Biochemist: This site, on a DUF1320 domain-containing protein from Lentisphaerota, mixes greasy helical surface with acidic and basic side chains. How does a nanobody cover the nonpolar parts without stranding those charges away from water?

The target is: MGNYLDYGTLEQRMTAVRLQALCNVEGAELTGLAAAVIERAEALVDSFAAVRYQVPMTRNELLEEWTLRIAEYELYKRGPGGAVPEKIRESYRECLDRLADLSAGKLQFSTAVSQPASARGQSLDVPGGESFFDSKSMNGY

The starting nanobody is: QVQLQESGGGLVQAGGSLRLSCAASGSTLILPYMGWYRQAPGKQREFVAISDGDDSDYAGSVKGRFTISRDNAKNTVYLQMNSLEPEDTAVYYCNVIYKNAGYWGQGTQVTVSA

Modelled complex:
């Protein structure tokens, strides 16, 4: 089970048949390969987030979706011919843009936990957390 | 284990250019993601650029001025920095993702004088 994304959620998004076709492995290895792809996608998300937040973060739907998009993109890249559908590539690029905004403080979670920060809470009520001063994402004003 | 060595930093006047390099070594590596972050004095580290070998992405503040590129045969990532401004002054850190972890270099100082 991943920090932000479970295999079952990835399988539901892509279907087992598509995962098998893209991974080009017989069923016994599929779950292991997919788990490795998920873990790598999570490491990428954490690299962006770690500049402002403690990682791993408490999972939420946005972290799950970003991890999903990265994992899906990686699975298509490794598939036969290396072809990535344009919609998948665009989804991945948008995801990276949002992660860059998170890293820059232009985007914040509703429950941000700063570096160095205390336990997670509402962004305005984060106990012991330090506010980031940015014209667009002032945590706790 | 991955070891990263940044180079190419230095002092440059505003409007100038620098090219940073980061070489990855240690063992046989497959590096799906290589990128750059920076940390200015008194600020937190921030994202600059990333390459996955096919596509690149940039922080908004550097888009159009900075270009990331890779030499996969040498496991080396580059950052071409043009039209440098004093606010680009920072220590620049190389970042790579290997297996399930991110690795960081020691950093290279870039100083842009007015």
């Amino acid at each position: 089970m991943g920090n932000y994304l479970d295999y079952g959620t990835l399988e539901q998004r892509m279907t087992a048949v598509r995962l098998q076709a893209l991974c080009n492995v017989e069923g016994a290895e599929l779950t292991g390969l997919a788990a490795a792809v998920i873990e790598r996608a999570e490491a990428l998300v954490d690299s962006f987030a770690a500049v402002r937040y403690q990682v791993p973060m408490t999972r939420n739907e946005l972290l799950e979706e970003w991890t999903l998009r990265i994992a899906e993109y990686e699975l298509y890249k490794r598939g036969p011919g290396g072809a990535v559908p344009e919609k998948i590539r665009e989804s991945y690029r948008e995801c990276l843009d949002r992660l860059a905004d998170l890293s820059a403080g232009k985007l914040q979670f509703s429950t941000a936990v700063s570096q160095p920060a205390s336990a997670r809470g509402q962004s305005l009520d984060v106990p012991g957390g330090e506010s980031f001063f940015d014209s667009k994402s002032m945590n706790g004003y | 284990q991955v070891q990263l060595q940044e180079s190419g930093g230095g002092l440059v006047q505003a409007g100038g250019s620098l090219r940073l390099s980061c070489a990855a070594s240690g063992s046989t590596l497959i590096l799906p993601y290589m990128g750059w972050y920076r940390q200015a004095p008194g600020k937190q580290r921030e994202f600059v650029a990333i390459s996955d070998g096919d596509d690149s992405d940039y922080a908004g503040s550097v888009k159009g001025r900075f270009t990331i590129s890779r030499d996969n045969a040498k496991n080396t990532v580059y950052l071409q920095m043009n039209s440098l401004e004093p606010e680009d002054t920072a220590v620049y850190y190389c970042n790579v993702i290997y297996k399930n972890a991110g690795y960081w270099g020691q950093g290279t100082q870039v100083t842009v004088s007015a």

Structural biologist: Every structure and binding outcome here is computed, and none is measured. Numbering is sequential along each chain, with no antibody scheme. At the start, the binder's framework covers target F48 and V51, CDR1 and CDR3 meet around target L44, and CDR2 aspartates pair with target K77, R89 and R93.

Biochemist: With that as the current lead, what about the binder swaps D52→Y/D54→T?

Structural biologist: Both CDR2 aspartates form salt bridges with target K77, and D52 also hydrogen-bonds to target Y73 and Y92. This mutant is expected to be a much weaker binder. No reliable pose emerges, but losing both charges while adding a bulky ring probably disrupts that polar cluster.

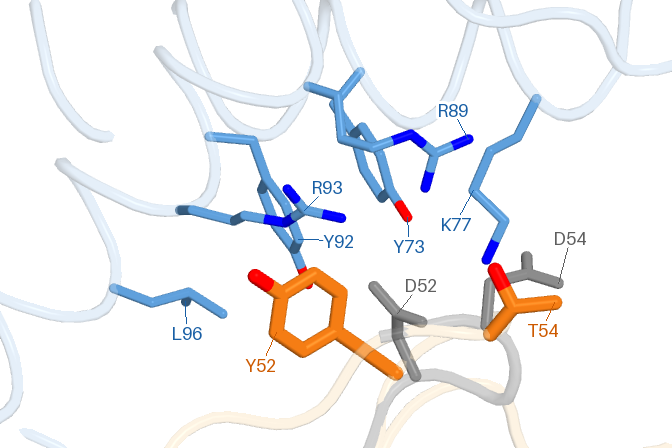
D52→Y/D54→T overlaid on the earlier pose near target Y73, K77 and Y92, with old side chains gray, new ones orange and target residues blue. Throughout, dashed lines are the polar contacts of just the one model drawn; the text counts only contacts that most of the models share.

Biochemist: And D52→E/I97→E?

Structural biologist: Binder D52 sits in that cluster, while I97 in CDR3 rests against target A43 and L44. A far weaker binder is expected, and its placement is uncertain. Glutamate may be too long at 52, and at 97 it would bring charge against nonpolar surface.

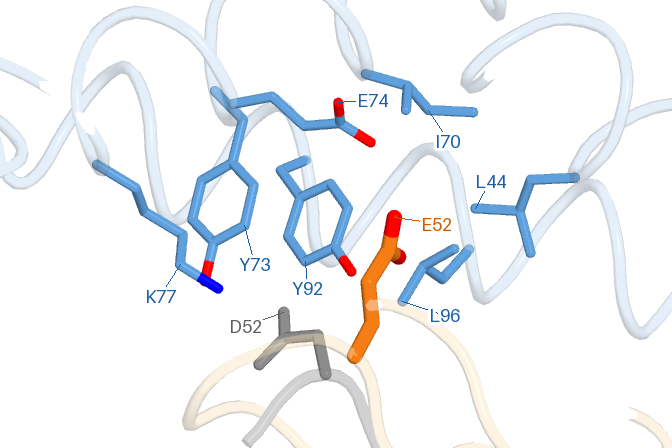
D52→E overlaid on the earlier pose, among target Y73, E74, K77 and Y92.

Biochemist: How about D52→Y/N100→R?

Structural biologist: Binder D52 links the two target tyrosines, whereas N100 in CDR3 only grazes target E39 and A43. This too is expected to be a much weaker binder. Its contacts cannot be trusted. Tyrosine again may crowd position 52, though the arginine could contribute.

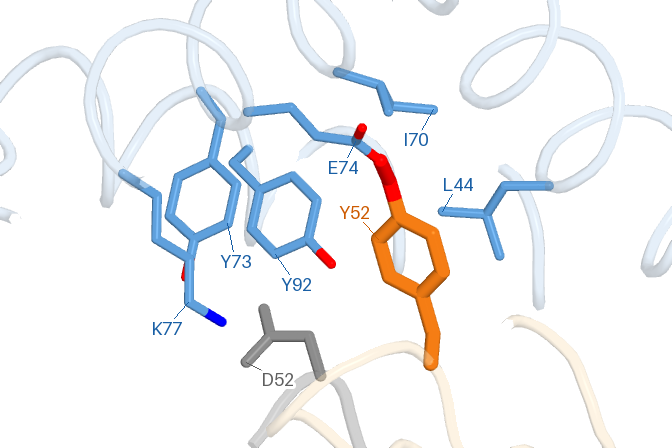
D52→Y with target L44, Y73, E74, K77 and Y92.

Biochemist: What happens with D52→E/G102→P?

Structural biologist: Binder D52 holds target Y73, K77 and Y92, and G102 in CDR3 brushes target S47. The mutant is expected to be a weaker binder. In a shifted pose, P102 settles against S47. E52 keeps the salt bridge and backbone hydrogen bond to K77 but loses both tyrosines, and binder D54 loses its salt bridge. Keeping the charge is apparently not enough if the reach changes.

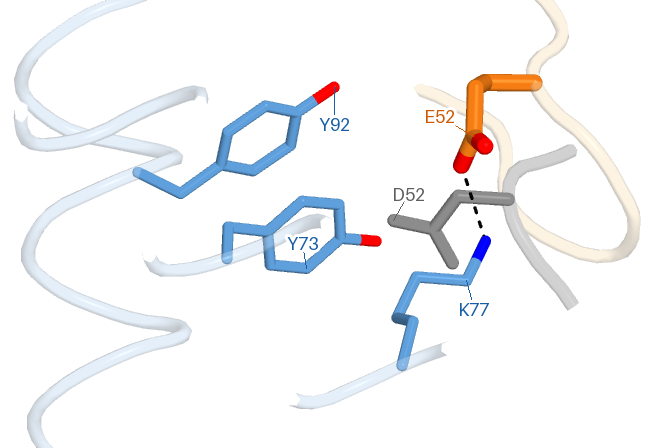
D52→E beside target Y73, K77 and Y92.

Biochemist: And D52→N/K99→G?

Structural biologist: Binder D52 offers that cluster both charge and hydrogen bonds, while K99 in CDR3 hardly reaches target R40. This one is expected to be a stronger binder, and it becomes the current lead. N52 gives up the salt bridge but keeps the hydrogen bonds, and G99 stays peripheral. The pose adjusts, bringing binder Y33, Q44 and D55 against target Y92, R52 and R89, respectively. Asparagine matches aspartate's size and may be cheaper to bury, although glycine's flexibility could also help.

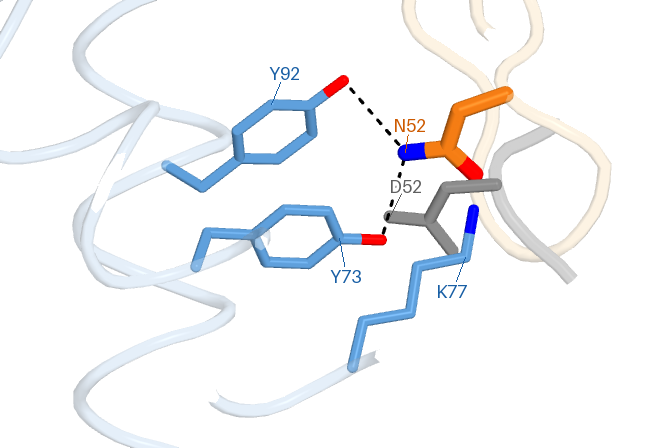
D52→N beside target Y73, K77 and Y92.

Biochemist: From there, what does I50→W/A101→S do?

Structural biologist: Binder I50 in CDR2 lies against target F48, and A101 in CDR3 skims target A43. The expectation is a far weaker binder. There is no dependable pose, but tryptophan may be too large for the space that isoleucine fills.

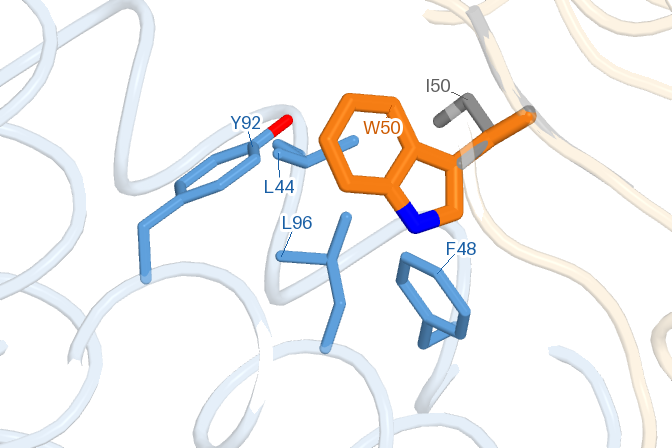
I50→W overlaid on the earlier pose, near target L44, F48, Y92 and L96.

Biochemist: What about D57→T/N100→S?

Structural biologist: Binder D57 in CDR2 leans on target L96, close to the like charge of target D97. Binder N100 lightly touches target E39 and A43. The mutant is expected to be a stronger binder, so both swaps join the current lead. T57 keeps the L96 contact, S100 remains marginal, and a shift lets framework Y37 hydrogen-bond to the backbone of target S47. Relief of repulsion is a plausible reason, though neither swap is seen alone.

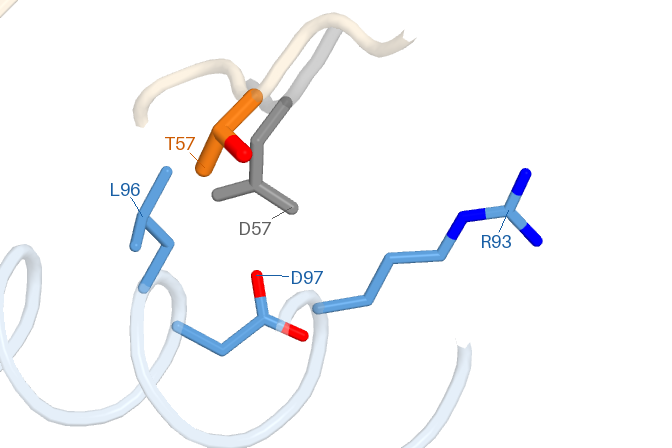
D57→T next to target R93, L96 and D97.

Biochemist: And L31→I/G102→A?

Structural biologist: In the current lead, neither L31 in CDR1 nor G102 in CDR3 touches the target consistently. A stronger binder is expected, and this becomes the current lead. The pose moves, but neither new residue makes a lasting contact, so the contacts do not explain the gain.

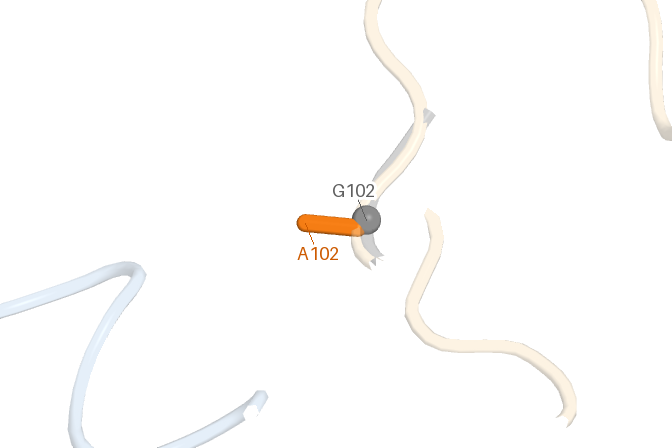
G102→A, with no target residue close enough to draw.

Biochemist: How does P32→E/N95→S fare?

Structural biologist: Binder P32 in CDR1 sits against target R40, and N95 in CDR3 just reaches target S47. The mutant is expected to be a much weaker binder. It has no well-defined placement. Glutamate might seem a natural partner for arginine, but proline's hold on the loop's shape may matter more, or N95 may support the fold.

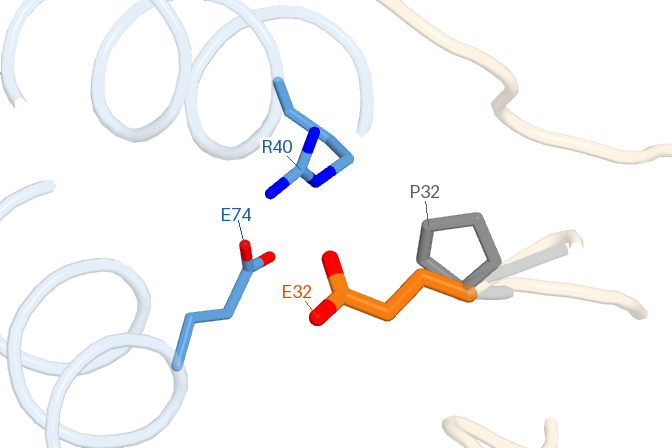
P32→E overlaid on the earlier pose, near target R40 and E74.

Biochemist: What about T57→V/S100→Y?

Structural biologist: Binder T57 contacts target L96, and S100 now rests on target E39. Here a far weaker binder is expected. With the pose shifted, V57 still meets L96, and Y100 reaches target A36 as well as E39, so the contacts give no clear cause. Perhaps threonine's hydroxyl suits the charged surroundings, or the large ring displaces the binder.

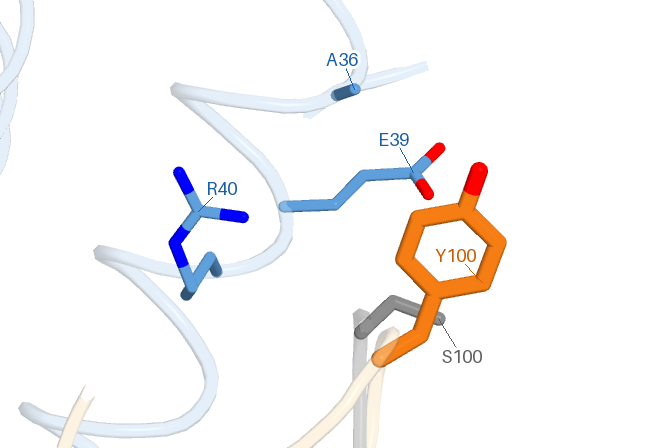
S100→Y beside target A36, E39 and R40.

Biochemist: And Y33→H/S100→A?

Structural biologist: Binder Y33 in CDR1 nestles among target R40, L44, E74 and Y92, hydrogen-bonding to E74, while S100 meets target E39. This mutant is expected to be a much weaker binder. The pose shifts, and H33 retains L44 and the hydrogen bond but loses the other packing. The new alanine only grazes target E39 and A43. Histidine probably underfills tyrosine's space.

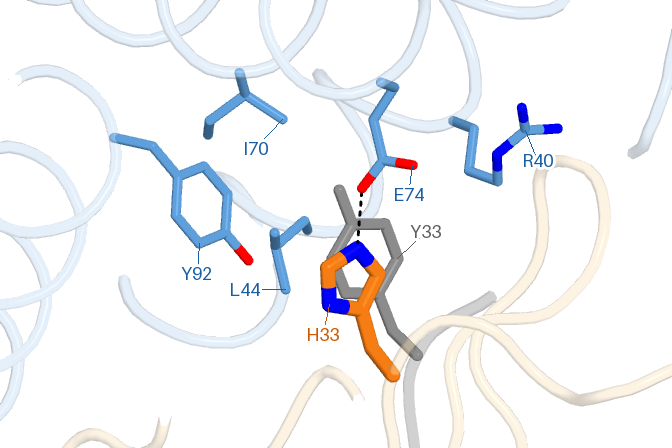
Y33→H among target R40, L44, I70, E74 and Y92.

Biochemist: What does Y33→N/N52→H do?

Structural biologist: Binder Y33 fills that space, and N52 hydrogen-bonds to target Y73, K77 and Y92. The result is expected to be a weaker binder. It adopts a different pose, with N33 making only glancing contacts and H52 lying against target L44. Losing the hydrogen bonds at both positions likely removes what sets the orientation.

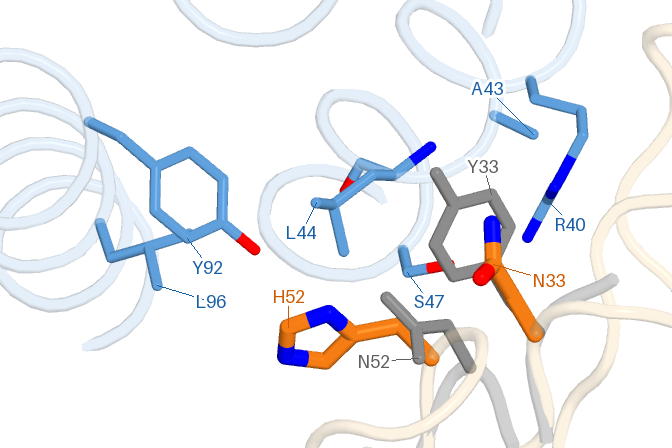
Y33→N/N52→H with the old binder overlaid on the new pose, near target R40, A43, L44 and S47.

Biochemist: How about D55→K/G99→Q?

Structural biologist: Binder D55 in CDR2 forms salt bridges with target R89 and R93 and a hydrogen bond with target Y73. Binder G99 scarcely meets target R40. The mutant is expected to be a far weaker binder. Its pose is unresolved, but lysine would presumably be repelled by the arginines, and glutamine may also restrict CDR3.

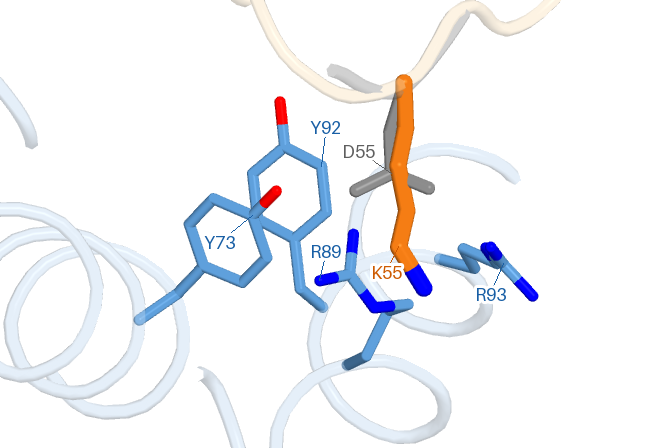
D55→K overlaid on the earlier pose, near target Y73, R89, Y92 and R93.

Biochemist: And Y33→H/D55→F?

Structural biologist: Binder Y33 spans target R40, L44, E74 and Y92, and D55 pairs with target R89 and R93. Again, a much weaker binder is expected. In the shifted pose, H33 touches L44 and hydrogen-bonds to E74 and Y92, while F55 lies against target Y73, Y92 and R93. Binder D54 gains a hydrogen bond to Y73, but binder N52 loses its packing there. The new contacts apparently cannot repay the lost salt bridges and tyrosine packing.

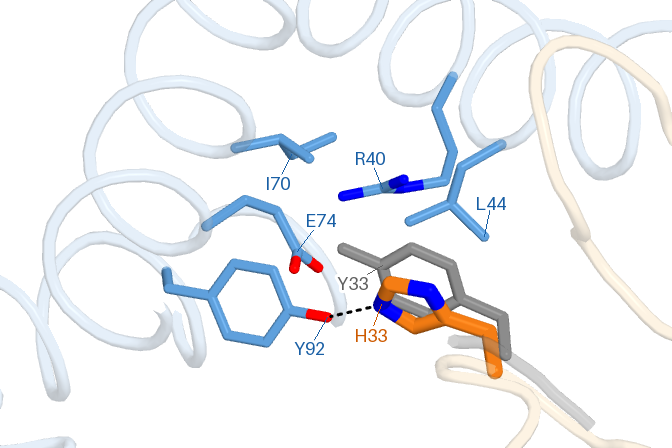
Y33→H surrounded by target R40, L44, I70, E74 and Y92.

Biochemist: What about Y33→E/Y103→D?

Structural biologist: Binder Y33 hydrogen-bonds to target E74 and covers its neighbours, whereas Y103 in CDR3 has no persistent target contact. This mutant is expected to be a much weaker binder. No credible pose results. Glutamate would remove the ring and put negative charge near E74, and the aspartate might disturb CDR3.

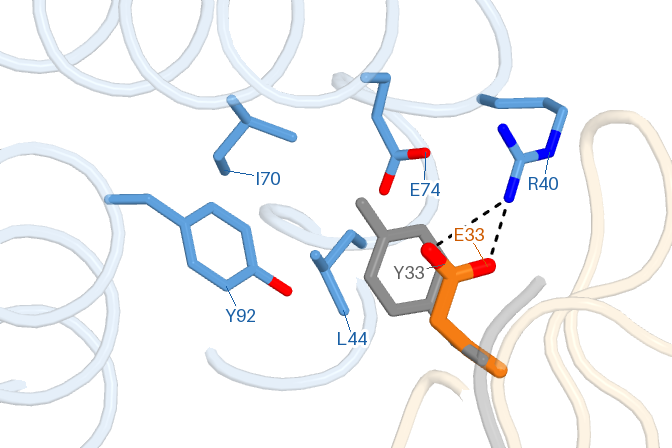
Y33→E overlaid on the earlier pose, near target R40, L44, E74 and Y92.

Biochemist: Which design comes out best overall?

Structural biologist: The one carrying L31→I/D52→N/D57→T/K99→G/N100→S/G102→A. It is expected to be a much stronger binder than the start, and its interface is predicted with confidence.

Its sequence is: QVQLQESGGGLVQAGGSLRLSCAASGSTLIIPYMGWYRQAPGKQREFVAISNGDDSTYAGSVKGRFTISRDNAKNTVYLQMNSLEPEDTAVYYCNVIYGSAAYWGQGTQVTVSA

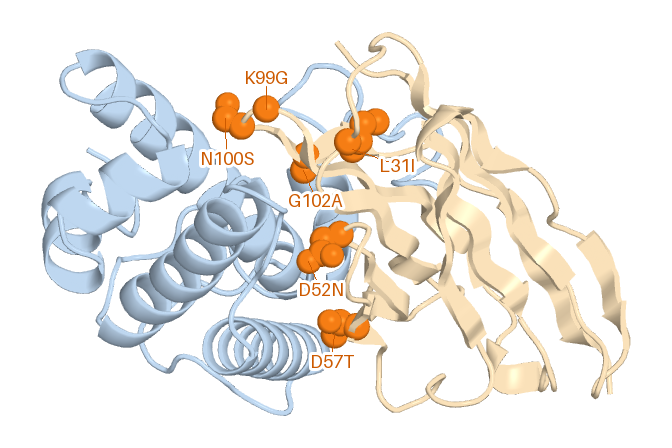
The whole final complex, with the target pale blue, the binder pale orange and side chains that differ from the start as orange spheres.

Biochemist: So what does this target want from a binder?

Structural biologist: The swaps come in pairs, so preferences at single positions are inferences. The predictions favor tyrosine at binder position 33, large enough to span target L44 and Y92 while hydrogen-bonding to E74. At 52 they favor a short, neutral, polar side chain for target Y73, K77 and Y92. Aspartates suit 54 and 55, facing target K77 and the R89 and R93 pair, while neutral threonine suits 57, near target D97.

Binder P32, I50 and I97 are best retained, with small residues at 99 and 100. Isoleucine at 31 and alanine at 102 are favored together, for no evident reason. The unaltered framework also carries the interface: Y37 meets target S47 and V51, F47 meets target F48 and A100, Q44 hydrogen-bonds to target R52, and R45 and W104 contact target F133.

The predictions disfavor mutants with larger side chains at binder positions 50, 52 or 100, smaller ones at 33, glutamate at 32 or 97, or no acid at 55.